# Computational optimization of a helical minibinder against bacterial ribosomal protein bL25

## The surface beneath the binder

The target was the bacterial large ribosomal subunit protein bL25, which binds 5S rRNA. The binder covered a mostly β-stranded face. Val31, Tyr33, Pro39, Ala41 and Leu94 offered apolar surface, while Glu38, Lys77, Asp78, Glu89 and Asp92 supplied charge. A loop containing Arg11, Lys13, Thr14 and Gly15 bordered one side.

The target sequence was: MSNFSLPAETRAKTGKGASRALRREGRVPVVVYGGNAEPVAAHVEEKELVRLLNTGNFFDGEVEIVVDGAAVKTVAKDVAVHPVTDRPEHVDFLRV

The starting binder, a 92-residue helical minibinder, was the first template: SPRLNEVLIELFELLRARANGAASEETRERIIEYLPIIFDYFRGRVEETAEVLIDKIRFLIERKIRRGYPGWEEILRRLEEFEREYEEARRQ

Predicted complex (target, then binder):
């Protein structure tokens, strides 16, 4: 099992401001890329992401992203934070 | 698409480059080479993923500009040109 597990959801949510709307609802956009599958856009709960970030080990191990009920092993590559609020804006996960 | 994943891996590493990498003209040139490949992939196909990736790319470019790295304003302008083309294609 990976060090962390993070539930994620995919959505057919498009149009201007979709990412901003998700963040207002407490969801953080993410992308899962690499490996032998197409890149997948998803979103995760901000509270859960922040909890994992606060462990201090988020980037040191594997993160299991559970997308539509399917677990995908990844490593977190970067968390982009808002320069004023310090809230997470985007996360990219590389499949392993 | 294996081509897209290769490009995304390299692009995000370039966008996350720091210090000498972020100041490098080669880094900026490589980013500009990769942008059309990303937008070509998204032309009329995967709107949700395109929006998330474009937002991420923009955020990383803007971070470089805020940190004072020279030359990244041109990359932002190129991204905005591709965004306009992408939006126009969507409306058709």
């Amino acid at each position: 099992m990976s060090n962390f597990s993070l539930p994620a959801e995919t959505r057919a949510k498009t149009g201007k401001g979709a990412s901003r709307a998700l963040r207002r609802e407490g969801r953080v956009p993410v992308v899962v890329y690499g490996g032998n599958a197409e890149p997948v856009a998803a979103h995760v709960e901000e509270k859960e992401l922040v909890r994992l970030l606060n462990t201090g080990n988020f980037f040191d191990g594997e993160v299991e992203i559970v997308v539509d009920g399917a677990a995908v092993k990844t490593v977190a590559k970067d968390v982009a934070v808002h320069p004023v609020t310090d809230r997470p804006e985007h996360v990219d996960f590389l499949r392993v | 698409s294996p081509r897209l994943n290769e490009v995304l891996i390299e692009l995000f590493e370039l966008l996350r480059a720091r210090a000498n990498g972020a100041a490098s003209e080669e880094t900026r040139e490589r980013i500009i080479e990769y942008l059309p490949i990303i937008f070509d992939y998204f032309r009329g196909r995967v709107e949700e993923t395109a929006e998330v990736l474009i937002d991420k790319i923009r955020f990383l470019i803007e971070r470089k500009i805020r940190r004072g790295y020279p030359g990244w304003e041109e990359i932002l302008r190129r991204l905005e040109e591709f965004e306009r083309e992408y939006e126009e294609a969507r409306r058709q």

Its helix 1 lay over Tyr33 and Pro39, and its helix 3 ran from the Arg11 loop past Val31 and His90 to Pro83. All structures and binding effects described here were computed from models; none has been tested experimentally.

## Helix 1 along Tyr33 and Pro39

The first variant carried the mutation asparagine 5 to proline, in helix 1. The Asn5 side chain had hydrogen-bonded to the backbone of target Gly34 and Ala37 and had packed against Gly34. Predicted affinity was about the same as the template's, which was retained. Pro5 rested on Gly34 and Asn36 instead. Proline's side chain cannot hydrogen-bond, so the new packing, with small gains by binder Ile9 and Tyr41, may have offset that loss.

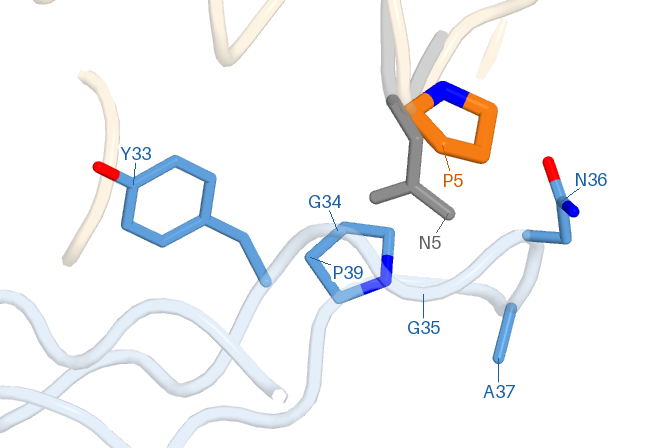
Close-up of asparagine 5 to proline, with target residues including Gly34, Asn36 and Ala37. In every panel, a dashed line is a polar contact in that particular model; the discussion ignores those that don't recur across predictions.

The next variant combined phenylalanine 12 to histidine in helix 1 with phenylalanine 59 to methionine in helix 3. Phe12 had packed on target Tyr33, and Phe59 on Ala80, Val81 and Glu89. Together, the two mutations were predicted to weaken binding, and the template stayed. The model gave no reliable placement for either new side chain, so contacts could not explain the result or divide it between the two.

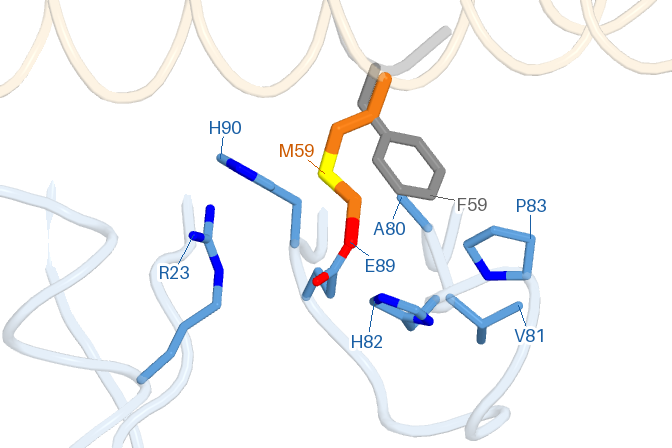
Close-up of phenylalanine 59 to methionine, with target residues including Ala80, Val81 and Glu89.

Leucine 4 to tyrosine, in helix 1, was then paired with aspartate 55 to serine, in helix 3. Leu4 had packed on target Pro39; Asp55 had hydrogen-bonded to Ser19 and touched His90. My guess, from the modelled ranking, is that the pair weakened binding greatly. The template was unchanged. Again neither new side chain was placed dependably, and the cause remained open.

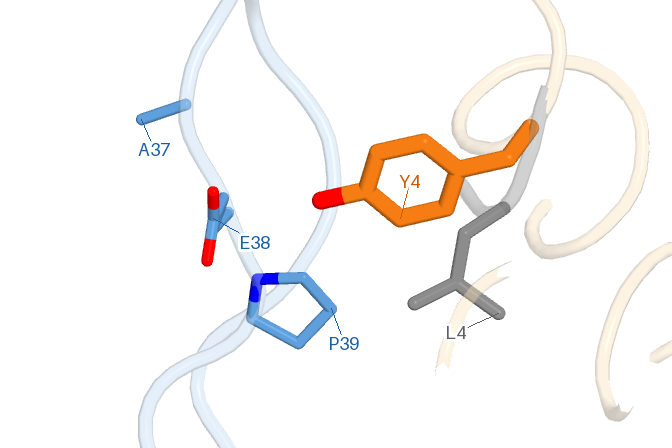
Close-up of leucine 4 to tyrosine, with target residues Ala37, Glu38 and Pro39.

## The loop before helix 3 and the Arg11–Gly15 loop

Glutamate 47 to serine was made alone, in the loop preceding helix 3, where Glu47 had packed on target Thr14. The predicted effect on binding was favorable, and this variant became the template. The shorter Ser47 made only marginal contact with Thr14, so the gain did not come from tighter packing there. Elsewhere, binder Glu13 formed a salt bridge with target Lys77, Glu48 formed one with Arg11, and Arg90 packed on Gly15. These opposite-charge pairings may have contributed.

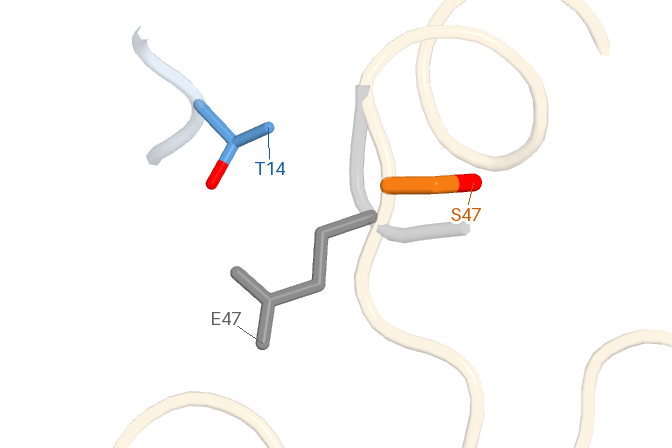
Close-up of glutamate 47 to serine, with target residue Thr14.

Tyrosine 41 to histidine, in helix 2, was combined with lysine 56 to methionine, in helix 3. Tyr41 had hydrogen-bonded to target Glu38; Lys56 had formed salt bridges with Asp78 and Asp92 and packed on His90. Predicted affinity increased by a large margin, and the variant became the template. His41 kept the bond to Glu38, while Met56 exchanged salt bridges for packing on Val31, His90 and Asp92. An apolar side chain plausibly suited Val31 better than a charged one, though the mutations were not separated.

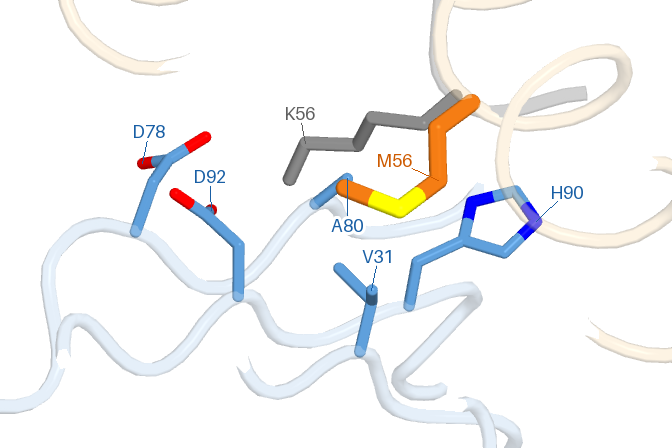
Close-up of lysine 56 to methionine, with target residues including Val31, Asp78, His90 and Asp92.

Four helix 3 mutations followed together: glutamate 48 to glutamine, aspartate 55 to glutamate, methionine 56 to glutamine and phenylalanine 59 to valine. In the template, Glu48 had bonded to the backbone of target Arg11 and packed on Arg11 and Ala41. Asp55 had bonded to Ser19, Met56 had covered Val31, His90 and Asp92, and Phe59 had packed on Ala80, Pro83, Glu89 and His90. The set was predicted to weaken binding severely, and the template stood. Gln48 kept only Ala41, Gln56 bonded to His90 but lost Val31, and Val59 hardly reached Ala80. Glu55 kept Ser19 and gained a salt bridge with Arg23. Lost apolar contact was a likely contributor, but no single mutation could be blamed.

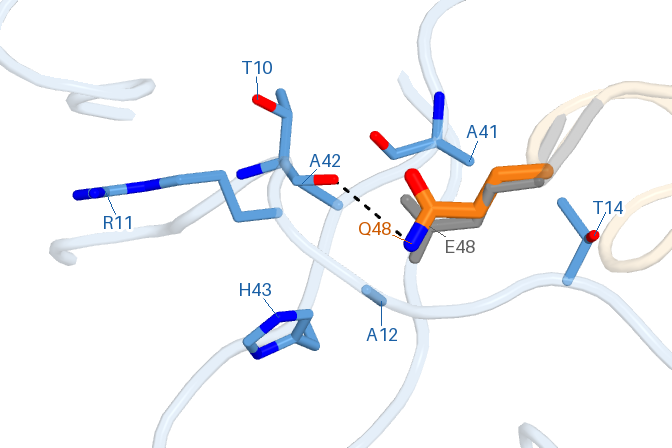
Close-up of glutamate 48 to glutamine, with target residues including Arg11, Ala41 and Ala42.

## Helix 4, helix 2 and the binder's first residue

Arginine 90 to leucine was tested in helix 4, where Arg90 had packed on target Gly15. My guess is that it left binding essentially unchanged, as the prediction indicated, and the template was kept. Leu90 had no stable contact with the target, but binder Glu87 gained a salt bridge with Lys16, which may have compensated.

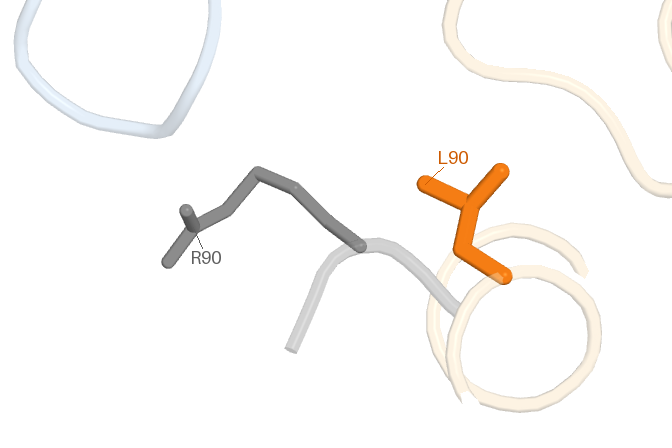
Close-up of arginine 90 to leucine, with the old binder laid onto the new pose and no target residue near enough to be drawn.

Histidine 41 to glutamate in helix 2 was joined with glutamate 48 to glutamine in helix 3. His41 had bonded to target Glu38, and Glu48 had engaged Arg11 and Ala41. The combined effect on predicted binding was detrimental, so the template remained. Glu41 lost its target contact; Gln48 bonded to the backbone of Thr10 and Ala12 and still packed on Ala41. Like charge between Glu41 and target Glu38 may have contributed.

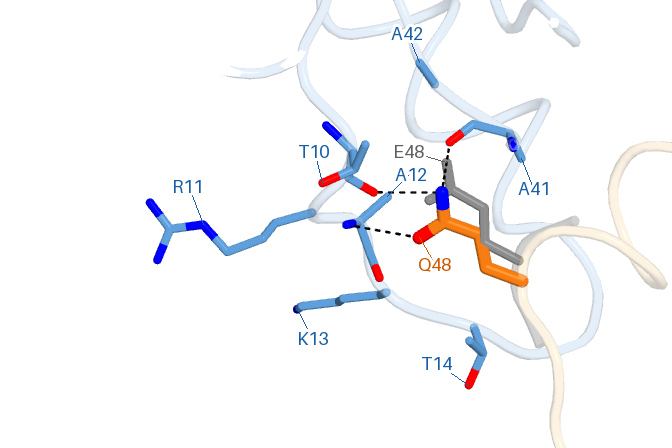
Close-up of glutamate 48 to glutamine, with target residues including Thr10, Ala12 and Ala41.

The next variant joined serine 1 to histidine, at the binder's start, with glutamate 48 to aspartate. The backbone of Ser1 had hydrogen-bonded to target Glu38, while Glu48 had bonded to the Arg11 backbone and packed on Arg11 and Ala41. Affinity was predicted to decrease, and the template was not replaced. His1 only grazed Asn36, Ala37 and Glu38; Asp48 packed on Arg11 and Thr14 but no longer on Ala41. The shorter acid may have reached less of this surface, although His1 was an equally possible cause.

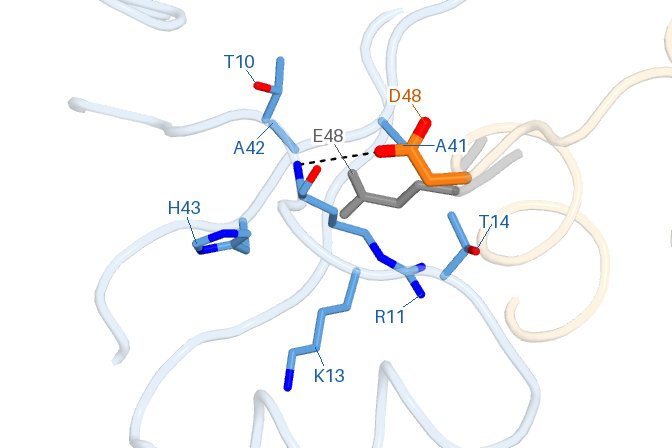
Close-up of glutamate 48 to aspartate, with target residues including Arg11, Thr14 and Ala41.

Four mutations then came together: alanine 19 to arginine in a loop, phenylalanine 42 to tyrosine in helix 2, and glutamate 48 to tyrosine and glutamate 51 to aspartate in helix 3. Ala19 and Phe42 had made no lasting target contact. Glu48 had held Arg11 and Ala41, and Glu51 had packed on Thr14 and Gly15 and bonded to the Gly15 backbone. The combination was predicted to improve binding, and it became the template. Tyr48 packed across Arg11, Ala41, Ala42 and His43. Asp51 kept Thr14 and the backbone bond, Tyr42 only brushed Pro39, and Arg19 remained unengaged. The broad aromatic contact of Tyr48 was a plausible source of the gain, but it was not isolated.

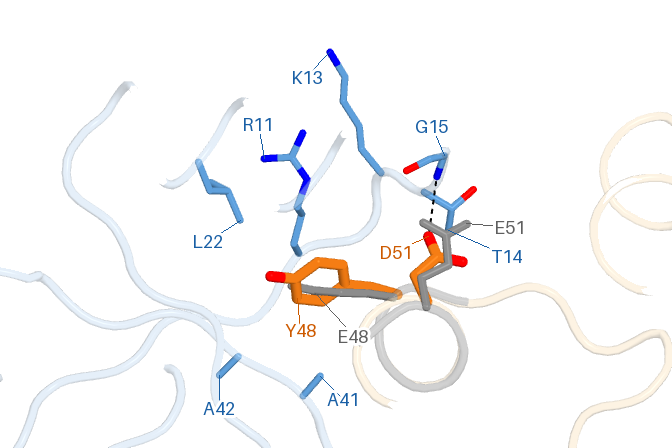
Close-up of glutamate 48 to tyrosine and glutamate 51 to aspartate, with target residues including Arg11, Thr14, Gly15 and Ala41.

## The outer helices and the Pro83 end

Glutamate 87 to glutamine was made in helix 4, where Glu87 had no lasting target contact. My guess is that binding was unchanged, in line with the prediction, and the template was kept. Gln87 was also unengaged, which fits a neutral result.

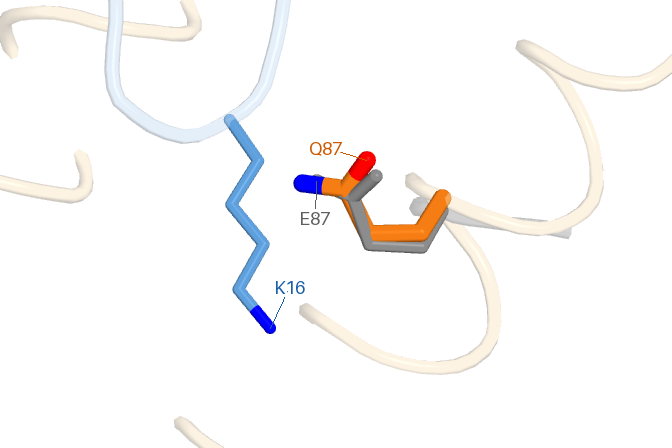
Close-up of glutamate 87 to glutamine, with target residue Lys16.

Arginine 63 to leucine was made in helix 3, where Arg63 had only skimmed target Asp78 and Ala80. Its predicted effect was neutral, and the template stayed. Leu63 packed on Pro83, as an apolar side chain might, but binder Val46 lost Thr14 and Tyr48 lost Arg11, which may have balanced the gain.

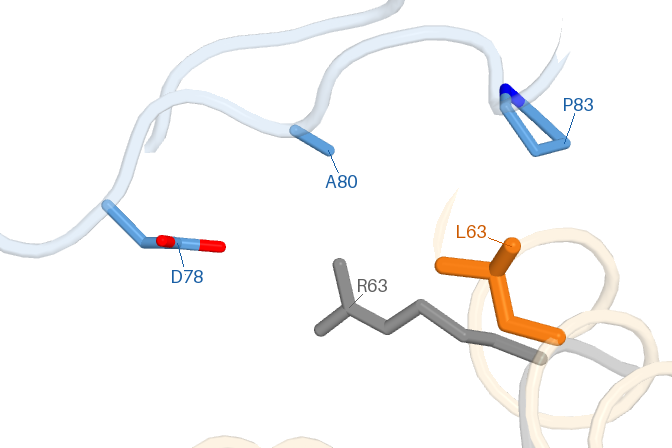
Close-up of arginine 63 to leucine, with target residues Asp78, Ala80 and Pro83.

Phenylalanine 12 to aspartate, in helix 1, was paired with glutamate 87 to isoleucine, in helix 4. Phe12 had packed on target Tyr33; Glu87 had been unengaged. Predicted affinity fell sharply, and the template was retained. Asp12 sat near Asp92, a like charge, and Ile87 touched nothing lasting. Loss of the aromatic contact and the repulsion were the likelier causes, though the pair was not separated.

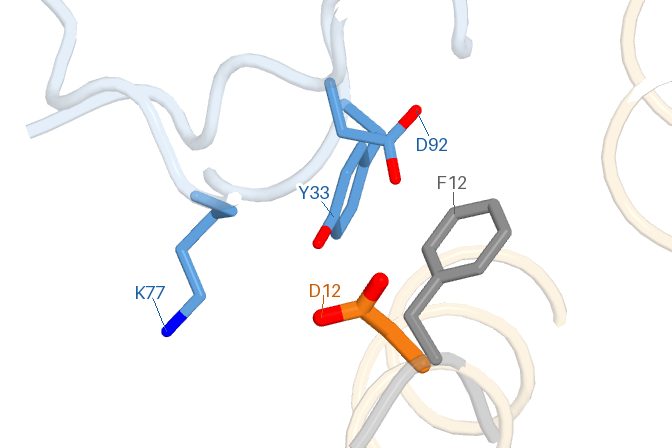
Close-up of phenylalanine 12 to aspartate, with target residues Tyr33, Lys77 and Asp92.

Isoleucine 9 to phenylalanine, also in helix 1, altered a residue packed on target Tyr33 and Leu94. It was predicted to have almost no effect, and the template did not change. Phe9 kept both contacts, consistent with an apolar site that accepted either side chain, although binder Glu13 lost its salt bridge with Lys77.

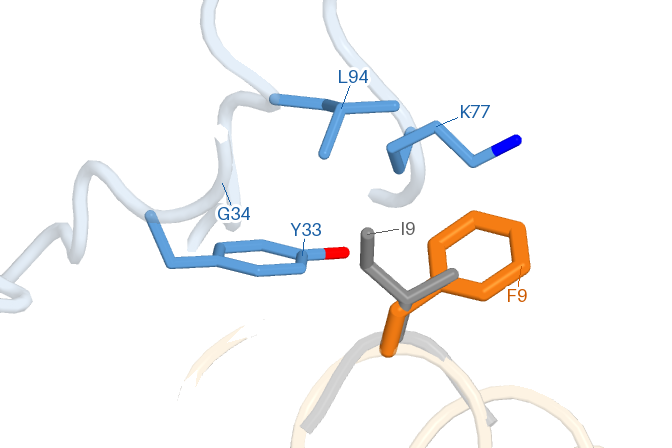
Close-up of isoleucine 9 to phenylalanine, with target residues including Tyr33, Lys77 and Leu94.

## Helix 3 from Ala41 to Glu89

Tyrosine 48 to glutamate was combined with phenylalanine 59 to arginine. Tyr48 had covered target Arg11, Ala41, Ala42 and His43, and Phe59 had packed on Ala80, Pro83, Glu89 and His90. My guess is that the pair weakened binding, as predicted, and the template stood. Glu48 retained only Ala41. Arg59 formed a salt bridge with Glu89 but lay near Arg20 and Arg23, whose like charge may have offset it.

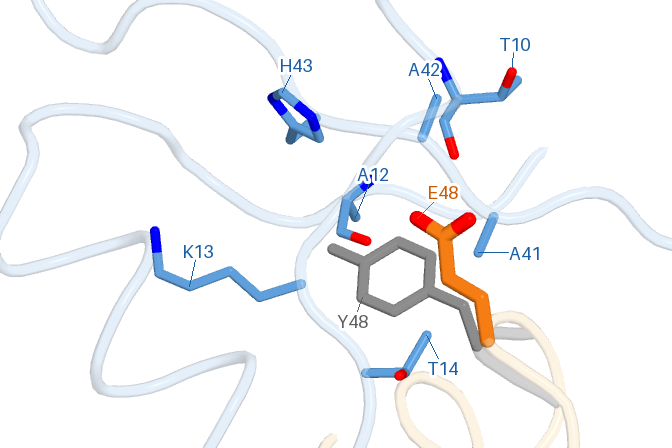
Close-up of tyrosine 48 to glutamate, with target residues including Ala41, Ala42 and His43.

Aspartate 55 to serine was next made alone; in this template Asp55 had no lasting target contact. The predicted effect was neutral, and the template was kept. Ser55 was likewise unengaged, in keeping with the small change.

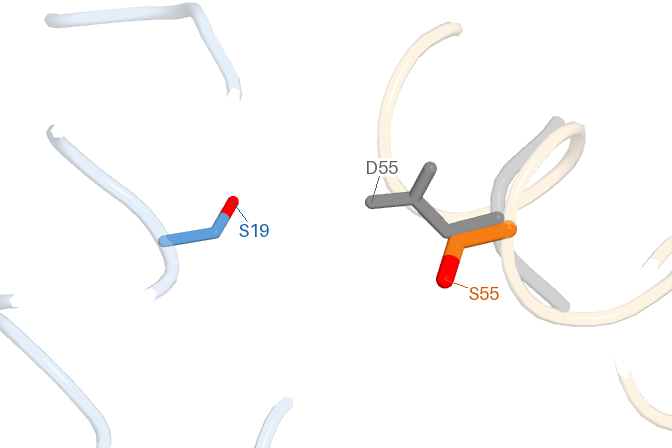
Close-up of aspartate 55 to serine, with target residue Ser19.

Leucine 4 to glutamate, phenylalanine 12 to histidine and arginine 16 to lysine in helix 1 were combined with serine 47 to aspartate in the loop. Leu4 had packed on target Pro39, Phe12 on Tyr33, and Arg16 on Asp78 with a salt bridge to Asp92; Ser47 had barely met Thr14. Predicted affinity dropped greatly, and the template remained. Glu4 lost Pro39, whereas His12 kept Tyr33, Lys16 kept its salt bridge and Asp47 still barely met Thr14. Placing a charge where Leu4 had packed was a likely contributor, but the four were not separated.

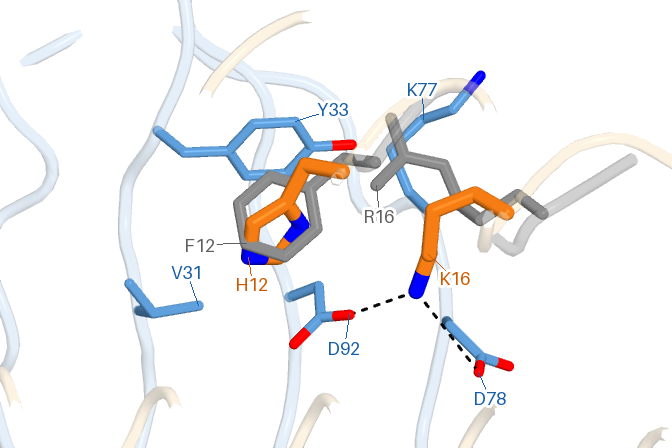
Close-up of arginine 16 to lysine and phenylalanine 12 to histidine, with the old binder laid onto the new pose and target residues including Tyr33, Asp78 and Asp92.

Phenylalanine 59 to tryptophan was paired with arginine 63 to histidine. Phe59 had packed on target Ala80, Pro83, Glu89 and His90, while Arg63 had made only slight contact. Together they were predicted to leave binding about the same, and the template was retained. Trp59 kept all but Pro83, and His63 was unengaged. Another large aromatic side chain apparently served much as phenylalanine had.

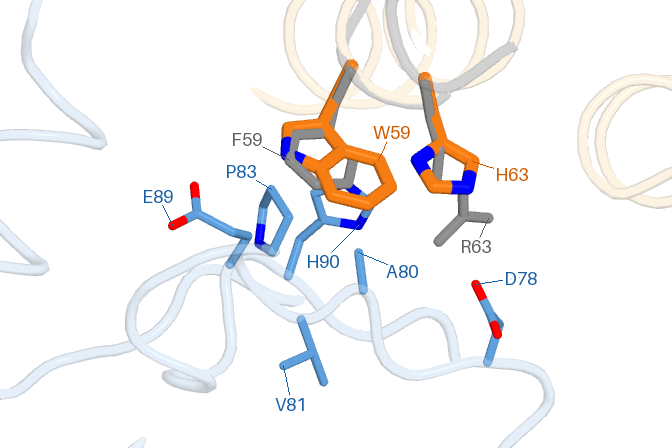
Close-up of phenylalanine 59 to tryptophan and arginine 63 to histidine, with target residues including Ala80, Pro83, Glu89 and His90.

The best design overall was therefore the variant with Arg19, Tyr42, Tyr48 and Asp51, which also carried Ser47, His41 and Met56. It was predicted to bind far better than the starting binder: SPRLNEVLIELFELLRARRNGAASEETRERIIEYLPIIFDHYRGRVSYTADVLIDMIRFLIERKIRRGYPGWEEILRRLEEFEREYEEARRQ

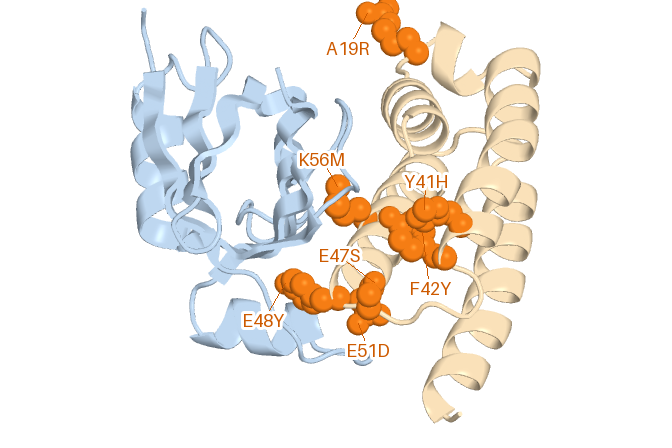
The whole final complex, with the target pale blue, the binder pale orange and side chains that differ from the start shown as orange spheres.

## What this target wants from a binder

The predictions favored an apolar helix 1 against Tyr33, Pro39 and Leu94. Leucine at position 4 and phenylalanine at 12 were the safest choices, since every set that replaced either one scored worse, though always alongside other mutations. Position 9 accepted isoleucine or phenylalanine, and position 5 tolerated proline.

On helix 3, they favored tyrosine at 48 over Arg11 and Ala41, methionine at 56 against Val31 and His90, and a large aromatic at 59 near Ala80 and Glu89. Support for 48 and 56 came only from combined mutations. At 59, tryptophan held level, while methionine, valine and arginine appeared only in weaker sets.

Polar groups were best matched to specific partners: histidine at 41 to Glu38, and arginine at 16 to Asp78 and Asp92. Serine at 47 was favored on its own evidence. Positions 55, 63, 87 and 90 each tolerated a single substitution and offered little leverage. The predictions advised against acids facing Glu38 or Asp92, and against charge in place of the apolar contacts on Pro39 and Tyr33.